# Editing a minibinder against an RNase H domain protein

Let's begin with the surface our binder covers. The target is an RNase H type-1 domain-containing protein from Triticinae, and our sequence may be just one domain of it. Near its C-terminus runs a helical stretch rich in leucine and valine, bordered by loops that carry charged side chains.

Here is the target: MGIIALTYNFVNASSSKASMKKGGWHCPPRGFVKLNVDASFDHDMLKGTMGAVLRDDKGRFIAGRNEKIDHCADVLMAEALALKFGLTLAQRAGCNRLIINSDNLEVIETMQDGGQSTGAAAAIFDDCFHYACDFIVTRFEHCNREANRVAHELAKLARFSSTSDWFEEPINEIVLFLTNDVLIISNE

And here is the starting binder, a helical protein of 67 residues: LKKPLTLEEFVEALKALIERGKSGEVTPDEARDEAEDLLQRLSAEDVIKFYREYQDLIGERVDVQQQ

Predicted starting complex, target first:
Amino acid sequence: MGIIALTYNFVNASSSKASMKKGGWHCPPRGFVKLNVDASFDHDMLKGTMGAVLRDDKGRFIAGRNEKIDHCADVLMAEALALKFGLTLAQRAGCNRLIINSDNLEVIETMQDGGQSTGAAAAIFDDCFHYACDFIVTRFEHCNREANRVAHELAKLARFSSTSDWFEEPINEIVLFLTNDVLIISNE
Amino acid sequence: LKKPLTLEEFVEALKALIERGKSGEVTPDEARDEAEDLLQRLSAEDVIKFYREYQDLIGERVDVQQQ
Repeated sequence: MGIIALTYNFVNASSSKASMKKGGWHCPPRGFVKLNVDASFDHDMLKGTMGAVLRDDKGRFIAGRNEKIDHCADVLMAEALALKFGLTLAQRAGCNRLIINSDNLEVIETMQDGGQSTGAAAAIFDDCFHYACDFIVTRFEHCNREANRVAHELAKLARFSSTSDWFEEPINEIVLFLTNDVLIISNE
Repeated sequence: LKKPLTLEEFVEALKALIERGKSGEVTPDEARDEAEDLLQRLSAEDVIKFYREYQDLIGERVDVQQQ
């Protein structure tokens, strides 16, 4: 089980209740904004979609965007594009302190290692690293799919629309997921 | 099959659930599960209305372990 592996890797002391909280989306620390990014990829068409959402330390929607990906080589490239897309959204929203989540572990590990990558996504990860350097603080954290539901739904909606950006007011289609993520928060 | 809730019924039930969580009657995980079940009983229109009108209830803490 992933919980057991996490406990073992953090030497017993990391088995605290905080490290075992695996379920849903969690608010970022006060003063931070959380960016969630996700992509879908169609192996047959070499196309995809991407979604990004920014939420404050109370889980309230700040901004979101989605877009079709007309050309991508594989799922990693799609996810890296989603990250770049989300970082530019955060810049436009004026965010300075970010927690960045993706449910793709390779994306997160690549960025934690300075954005170094090979293959089709390498140039995209280089761009992501440079964009991340423009913020005062960034932290890249892997999340499970349940914690990335809003970004997933935004990416899914892009199949049927052109590129869209939303500031301050979320589109109705994601409000249930925004609300469900933060209804009753437990910090202990 | 659960009965739909009006927005007013939902808000009342949610406030009661928050108080049960603060008193220790339910655990934080139980409170989260119950809140999710309540939310699923709202119409889509009422979920949007709740999000817009009741921001101060969104993210309410339930800290039963500190009592």

Every structure and binding change we discuss comes from a computer model, and none has been measured. Each round edits the binder and compares the result with the parent sequence, meaning the best design up to that point.

## Round 1: Gln66→Ala

We start at the end of the binder's third helix, where Gln66 only grazes target Glu188. Predicted binding by the Gln66→Ala variant resembles that of the parent sequence, which we keep. The variant cannot be placed reliably, so we can only suspect that this glutamine contributes little.

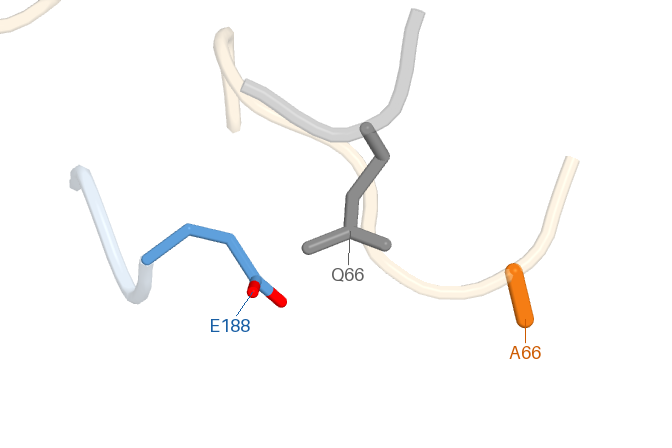
Gln66→Ala is overlaid on the earlier pose near target Glu188, with the old side chain gray, the new one orange and the target blue. These views use one predicted model apiece and draw its polar contacts as dashes; the text goes by what most predictions agree on, which may be fewer bonds.

## Round 2: Tyr51→Met, Gln55→His, Gln65→Arg, Gln66→Phe

Binder Tyr51 lies against target Pro170, Val175 and Leu178 and hydrogen-bonds to the Phe61 backbone. Binder Gln55 rests on target Arg60, while the other two glutamines skim target Glu188.

This mutant should bind less avidly than the parent sequence, and we drop it. Its pose is uncertain. Losing the tyrosine's ring and hydroxyl is a plausible cause, but any of the edits could matter.

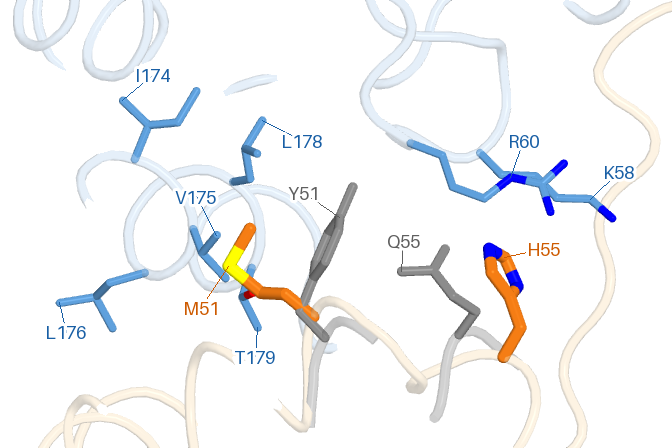
Tyr51→Met and Gln55→His are overlaid on the earlier pose near target Arg60, Val175 and Leu178.

## Round 3: Gly59→Thr

Binder Gly59, in helix 3, makes a backbone hydrogen bond with target Val182. Scored against the target, the threonine variant shows a large predicted gain in affinity, and it becomes the parent sequence.

Thr59 leans on target Lys58 and hydrogen-bonds to Arg60. The whole binder shifts, bringing its Arg32 and Glu36 onto target Ile184. A small polar side chain probably reaches this loop as glycine cannot, though the shift may share the credit.

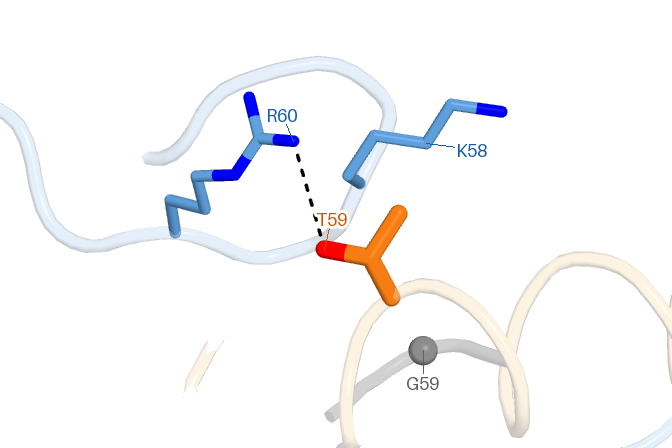
Gly59→Thr is shown with target Lys58 and Arg60, the old binder overlaid on the new pose.

## Round 4: Val47→Ile

Binder Val47 sits against Leu176 and Thr179 on the target helix. The comparison with the parent sequence predicts equivalent binding, so valine stays. Isoleucine meets the same residues, and its extra carbon apparently adds nothing.

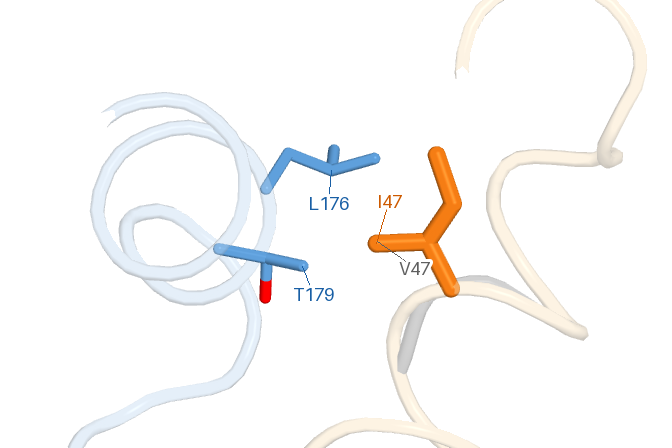
Val47→Ile is shown with target Leu176 and Thr179.

## Round 5: Leu14→Val, Val47→Asn, Gln55→Tyr, Gln67→Leu

Besides Val47, these edits replace binder residues that lightly brush the target: Leu14 at Leu183, Gln55 at Arg60 and Gln67 at Asn187. If we apply them, binding is expected to fall sharply, so we leave them behind.

Binder Tyr55 hydrogen-bonds to the backbone of target Gly59 and Arg60. But the pose shifts, binder Asn47 hardly reaches the target helix, and binder Arg52 loses its hydrogen bonds to target Pro170 and Asn172. A polar amide may suit that greasy helix poorly, though it is not tested alone.

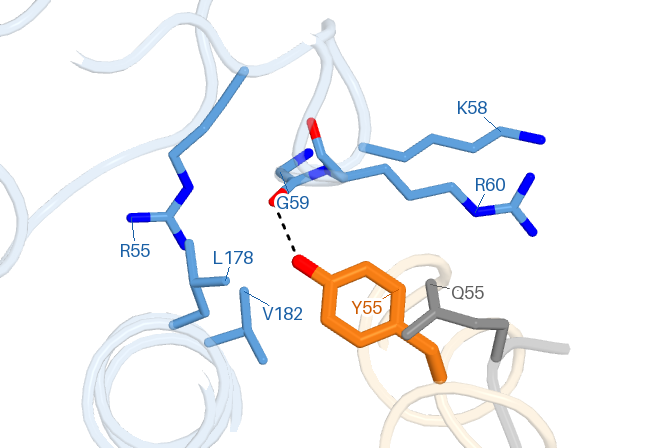
Gln55→Tyr is shown with target Gly59, Arg60 and Val182.

## Round 6: Leu39→Phe, Tyr51→Arg

Leu39, in the binder's second helix, covers target Thr179, Asn180 and Leu183. Binder Tyr51 covers target Pro170, Val175 and Leu178.

Predicted binding trails far behind that of the parent sequence, which stands. No dependable pose emerges. Placing a charge in the tyrosine's nonpolar niche could be costly, and so could the phenylalanine's bulk.

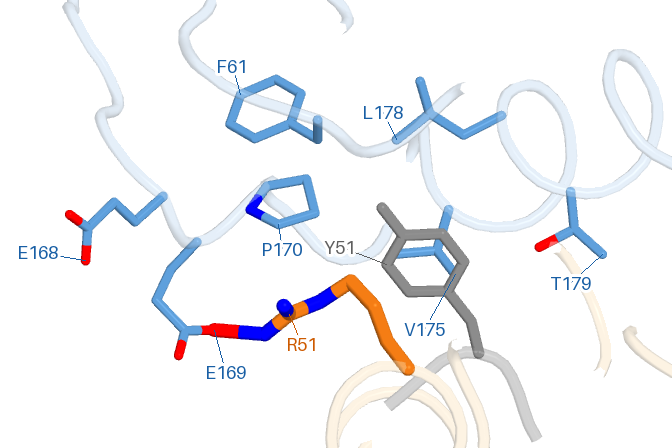
Tyr51→Arg is shown with target Phe61, Pro170, Val175 and Leu178.

## Round 7: Gln55→Tyr

Now we replace only binder Gln55, which grazes target Arg60. This mutant should bind far less avidly than the parent sequence, and it is set aside.

The tyrosine hydrogen-bonds to the backbone of target Lys58, Gly59 and Arg60. However, the binder moves, and its Glu36, Val47 and Arg52 lose contacts with target Ile184, Thr179 and Pro170, respectively. In this background, the local gain seems to cost too much elsewhere.

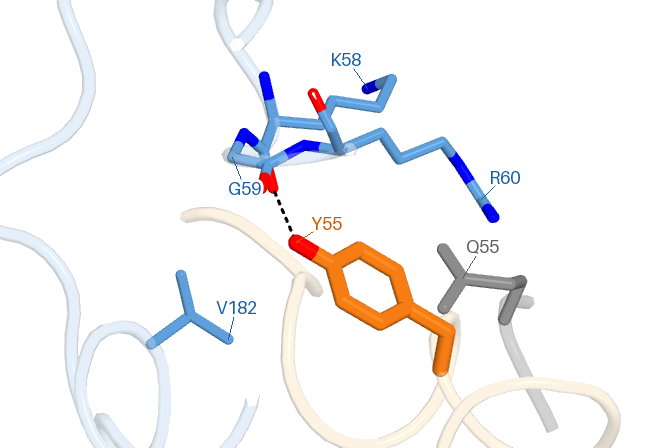
Gln55→Tyr is shown with target Lys58, Gly59, Arg60 and Val182.

## Round 8: Ala44→Glu

Binder Ala44, early in helix 3, has no lasting contact with the target. The glutamate variant scores a large predicted loss in affinity, so alanine stays.

Glu44 just reaches target Asn172, and the same contacts disappear as in round 7. Why this edit disturbs them is unclear.

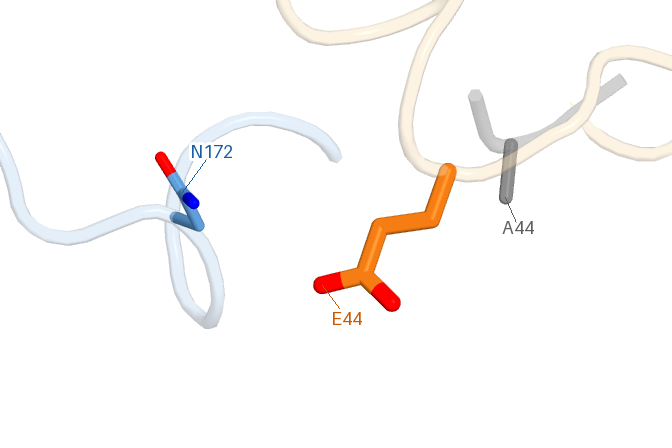
Ala44→Glu is shown with target Asn172.

## Round 9: Gln55→Tyr, Arg61→Tyr

Binder Gln55 skims target Arg60, while binder Arg61 rests on target Leu183 and hydrogen-bonds to its backbone. The prediction for this pair comes out better than for the parent sequence, and we carry both edits forward.

Tyr55 again bonds to the target's loop backbone, and Tyr61 preserves the arginine's contacts. Compare round 7: adding Tyr61 turns a predicted loss into a gain. Perhaps its ring seats better against the leucine and steadies the pose, but the contacts alone don't show that.

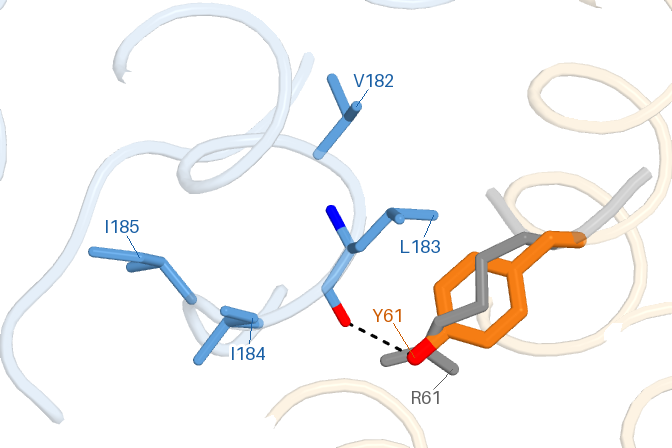
Arg61→Tyr is shown with target Val182, Leu183, Ile184 and Ile185.

## Round 10: Arg32→Thr, Tyr55→His, Asp56→Trp, Tyr61→Phe

Binder Arg32 lies on target Ile184 and Ser186, binder Asp56 brushes target Arg60, and both tyrosines bond to the target backbone. With these edits, modelled binding drops steeply, and we keep the parent sequence.

Binder His55 and Phe61 still touch the target, but their positions lose the backbone hydrogen bonds. Thr32 keeps only target Ile184, and Trp56 finds no stable partner. The missing hydroxyls are likely suspects, although we cannot divide the blame.

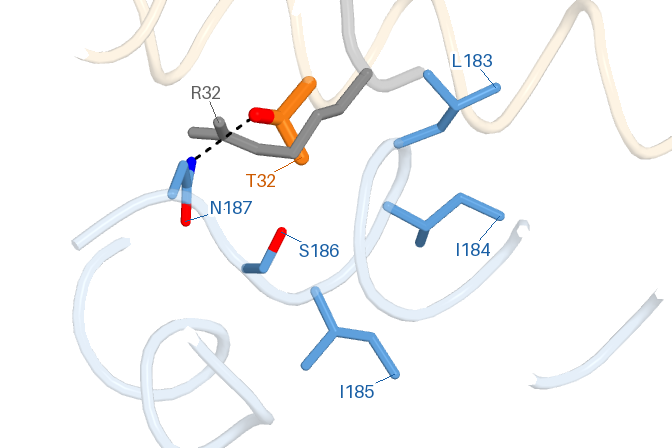
Arg32→Thr is shown with target Ile184, Ile185 and Ser186.

## Round 11: Ala44→Glu

In the current parent sequence, binder Ala44 again has no steady partner. Predicted binding by the glutamate variant is about level, so we don't adopt it. Glu44 makes no lasting contact either. Set beside round 8, this suggests that its effect depends on the rest of the binder.

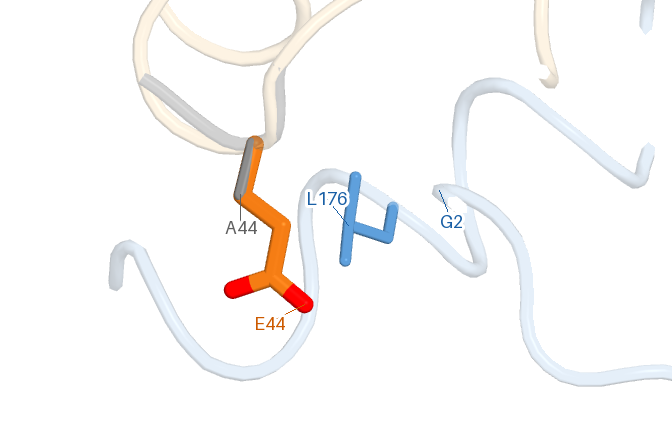
Ala44→Glu is shown with target Gly2 and Leu176, the old binder overlaid on the new pose.

## Round 12: Ala35→Met, Arg52→Lys, Tyr55→Leu, Thr59→Gly

Binder Ala35 grazes target Leu183. Binder Arg52 forms a salt bridge with target Glu169 and hydrogen-bonds to Asn172 and the Pro170 backbone. Binder Tyr55 and Thr59 hold the target loop around Lys58.

This mutant should bind much more weakly than the parent sequence, and we discard it. Met35 settles on target Leu183, but Lys52 retains only the bond to target Asn172, Leu55 makes no hydrogen bonds, and binder Gly59 nearly lets go. Those losses together probably outweigh the methionine.

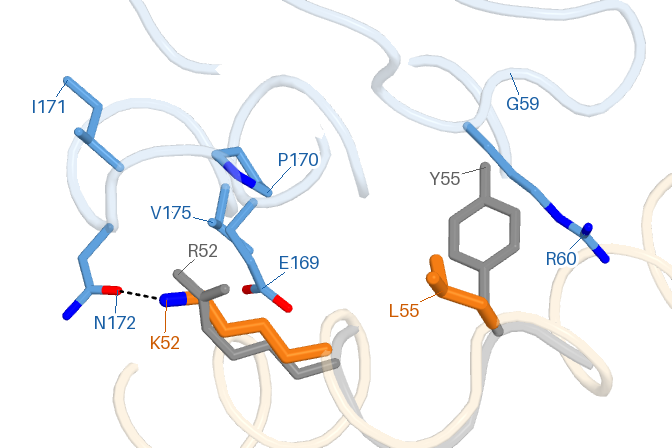
Arg52→Lys and Tyr55→Leu are shown with target Arg60, Glu169, Pro170 and Asn172.

## Round 13: Pro28→Lys, Leu39→Lys, Ala44→Glu, Gln66→Val

Binder Pro28 and Ala44 lack steady contacts. Binder Leu39 lies on target Thr179, Asn180 and Ile184, and binder Gln66 skims target Cys27, Lys58 and Asn187.

The variant scores a predicted gain in affinity and becomes the parent sequence. Lys39 lies against target Leu183, Glu44 against Leu176, and Val66 against Ile185, while Lys28 brushes Asn187. Even charged side chains have nonpolar stems, which may help cover these hydrophobic residues. No single edit can claim the gain.

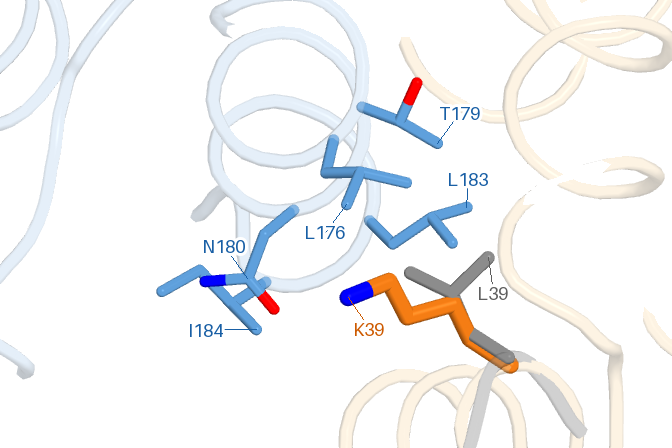
Leu39→Lys is shown with target Thr179, Asn180, Leu183 and Ile184.

## Round 14: Phe10→Tyr, Tyr55→Trp

Phe10, in the binder's first helix, just reaches target Leu183, and binder Tyr55 bonds to the target's loop backbone. The computed result is far worse than for the parent sequence, so neither edit survives.

Tyr10 remains marginal. Trp55 rests on target Gly59 and Arg60 without the hydrogen bonds, hinting that a ring alone is not enough.

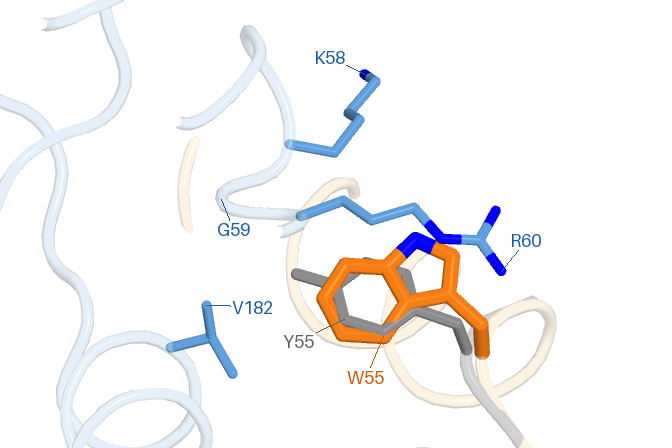
Tyr55→Trp is shown with target Lys58, Gly59, Arg60 and Val182.

## Round 15: Arg52→Glu

Binder Arg52 ties together target Glu169, Pro170 and Asn172. If we reverse its charge, binding is expected to go down, so arginine stays.

Glu52 loses the salt bridge and hydrogen bonds, and only grazes target Asn172. This site seems to want arginine's positive, branched set of hydrogen-bond donors, which lysine also failed to match in round 12.

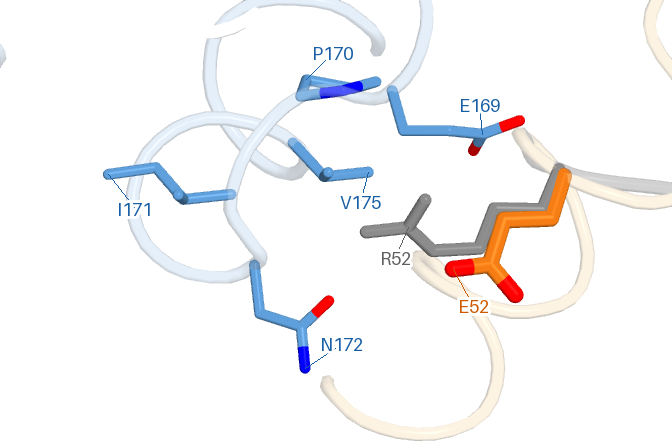
Arg52→Glu is shown with target Glu169, Pro170 and Asn172.

## Round 16: Lys39→Trp, Tyr55→Thr

Binder Lys39 rests on target Leu183, and binder Tyr55 grips the loop from target Lys58 to Arg60. Predicted binding falls well short of that of the parent sequence, which we retain.

Trp39 spreads along the target helix and hydrogen-bonds to its Asn180. But Thr55 hardly reaches the loop, and binder Tyr51 loses its bond to target Phe61. Threonine's hydroxyl probably sits on too short a side chain, though tryptophan's bulk may also interfere.

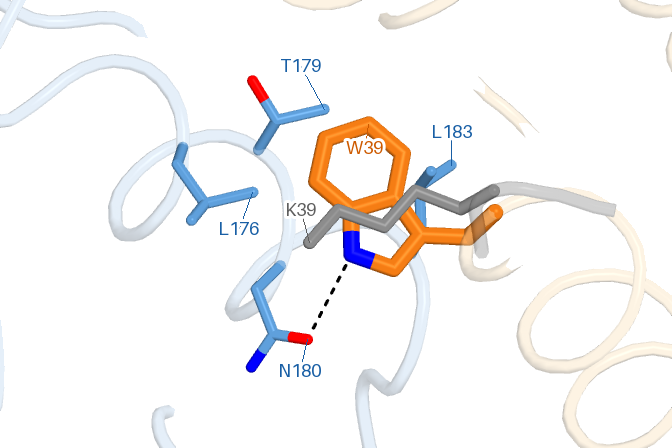
Lys39→Trp is shown with target Leu176, Thr179, Asn180 and Leu183.

## Round 17: Tyr51→Gln, Tyr55→Asn

Both binder tyrosines combine ring contacts with hydrogen bonds to the target backbone. The double mutant should bind far less avidly than the parent sequence, and we drop it. The model cannot place it with confidence. Presumably amides cannot stand in for the rings.

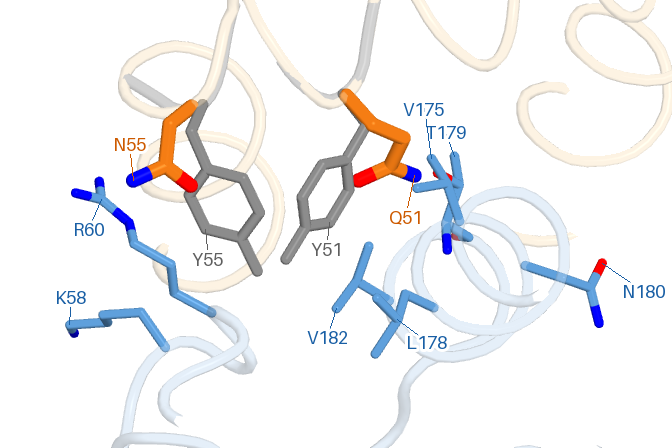
Tyr51→Gln and Tyr55→Asn are overlaid on the earlier pose near target Lys58, Arg60, Val175 and Leu178.

## Round 18: Lys39→Thr

Here we change only binder Lys39, which lies on target Leu183. The variant scores a predicted loss in affinity, so lysine stays.

Thr39 touches target Ile184 instead, while binder Glu44 and Val66 lose their holds on target Leu176 and Ile185. Lysine's reach may help keep the binder seated.

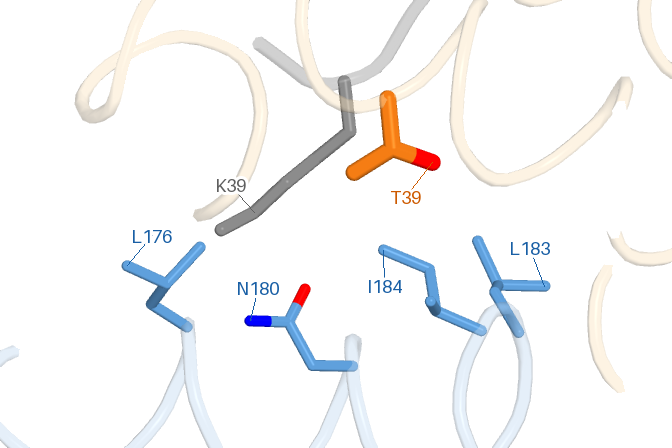
Lys39→Thr is shown with target Leu176, Asn180, Leu183 and Ile184.

## The final design

The best design is the one from round 13: LKKPLTLEEFVEALKALIERGKSGEVTKDEARDEAEDLKQRLSEEDVIKFYREYYDLITEYVDVQVQ

It carries Pro28→Lys, Leu39→Lys, Ala44→Glu, Gln55→Tyr, Gly59→Thr, Arg61→Tyr and Gln66→Val. It is predicted to bind far better than the start, and the model is confident of its interface.

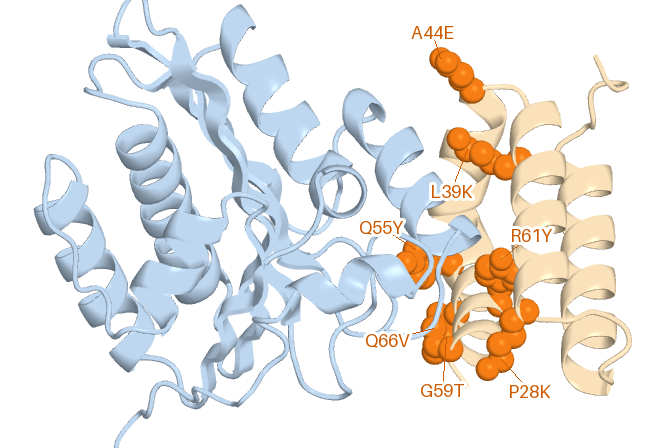
The final complex has the target in pale blue, the binder in pale orange and the changed side chains as orange spheres.

## What this target wants

The predictions favor a binder whose third helix covers the target's hydrophobic stretch and hydrogen-bonds to the loops beside it. Binder position 47 suits valine or isoleucine against target Leu176 and Thr179. Tyr51 combines nonpolar contact with a backbone bond, although it is never replaced alone. Position 52 favors arginine, facing target Glu169.

At the target's Lys58 to Arg60 loop, the predictions favor binder Thr59, along with Tyr55 provided that Tyr61 accompanies it against target Leu183. That leucine also meets binder position 39, where lysine fares better than threonine.

What the predictions discourage is an acid at binder position 52, and combinations that strip away these tyrosines. Be wary, too, of any edit that gains local contacts while loosening the rest of the interface.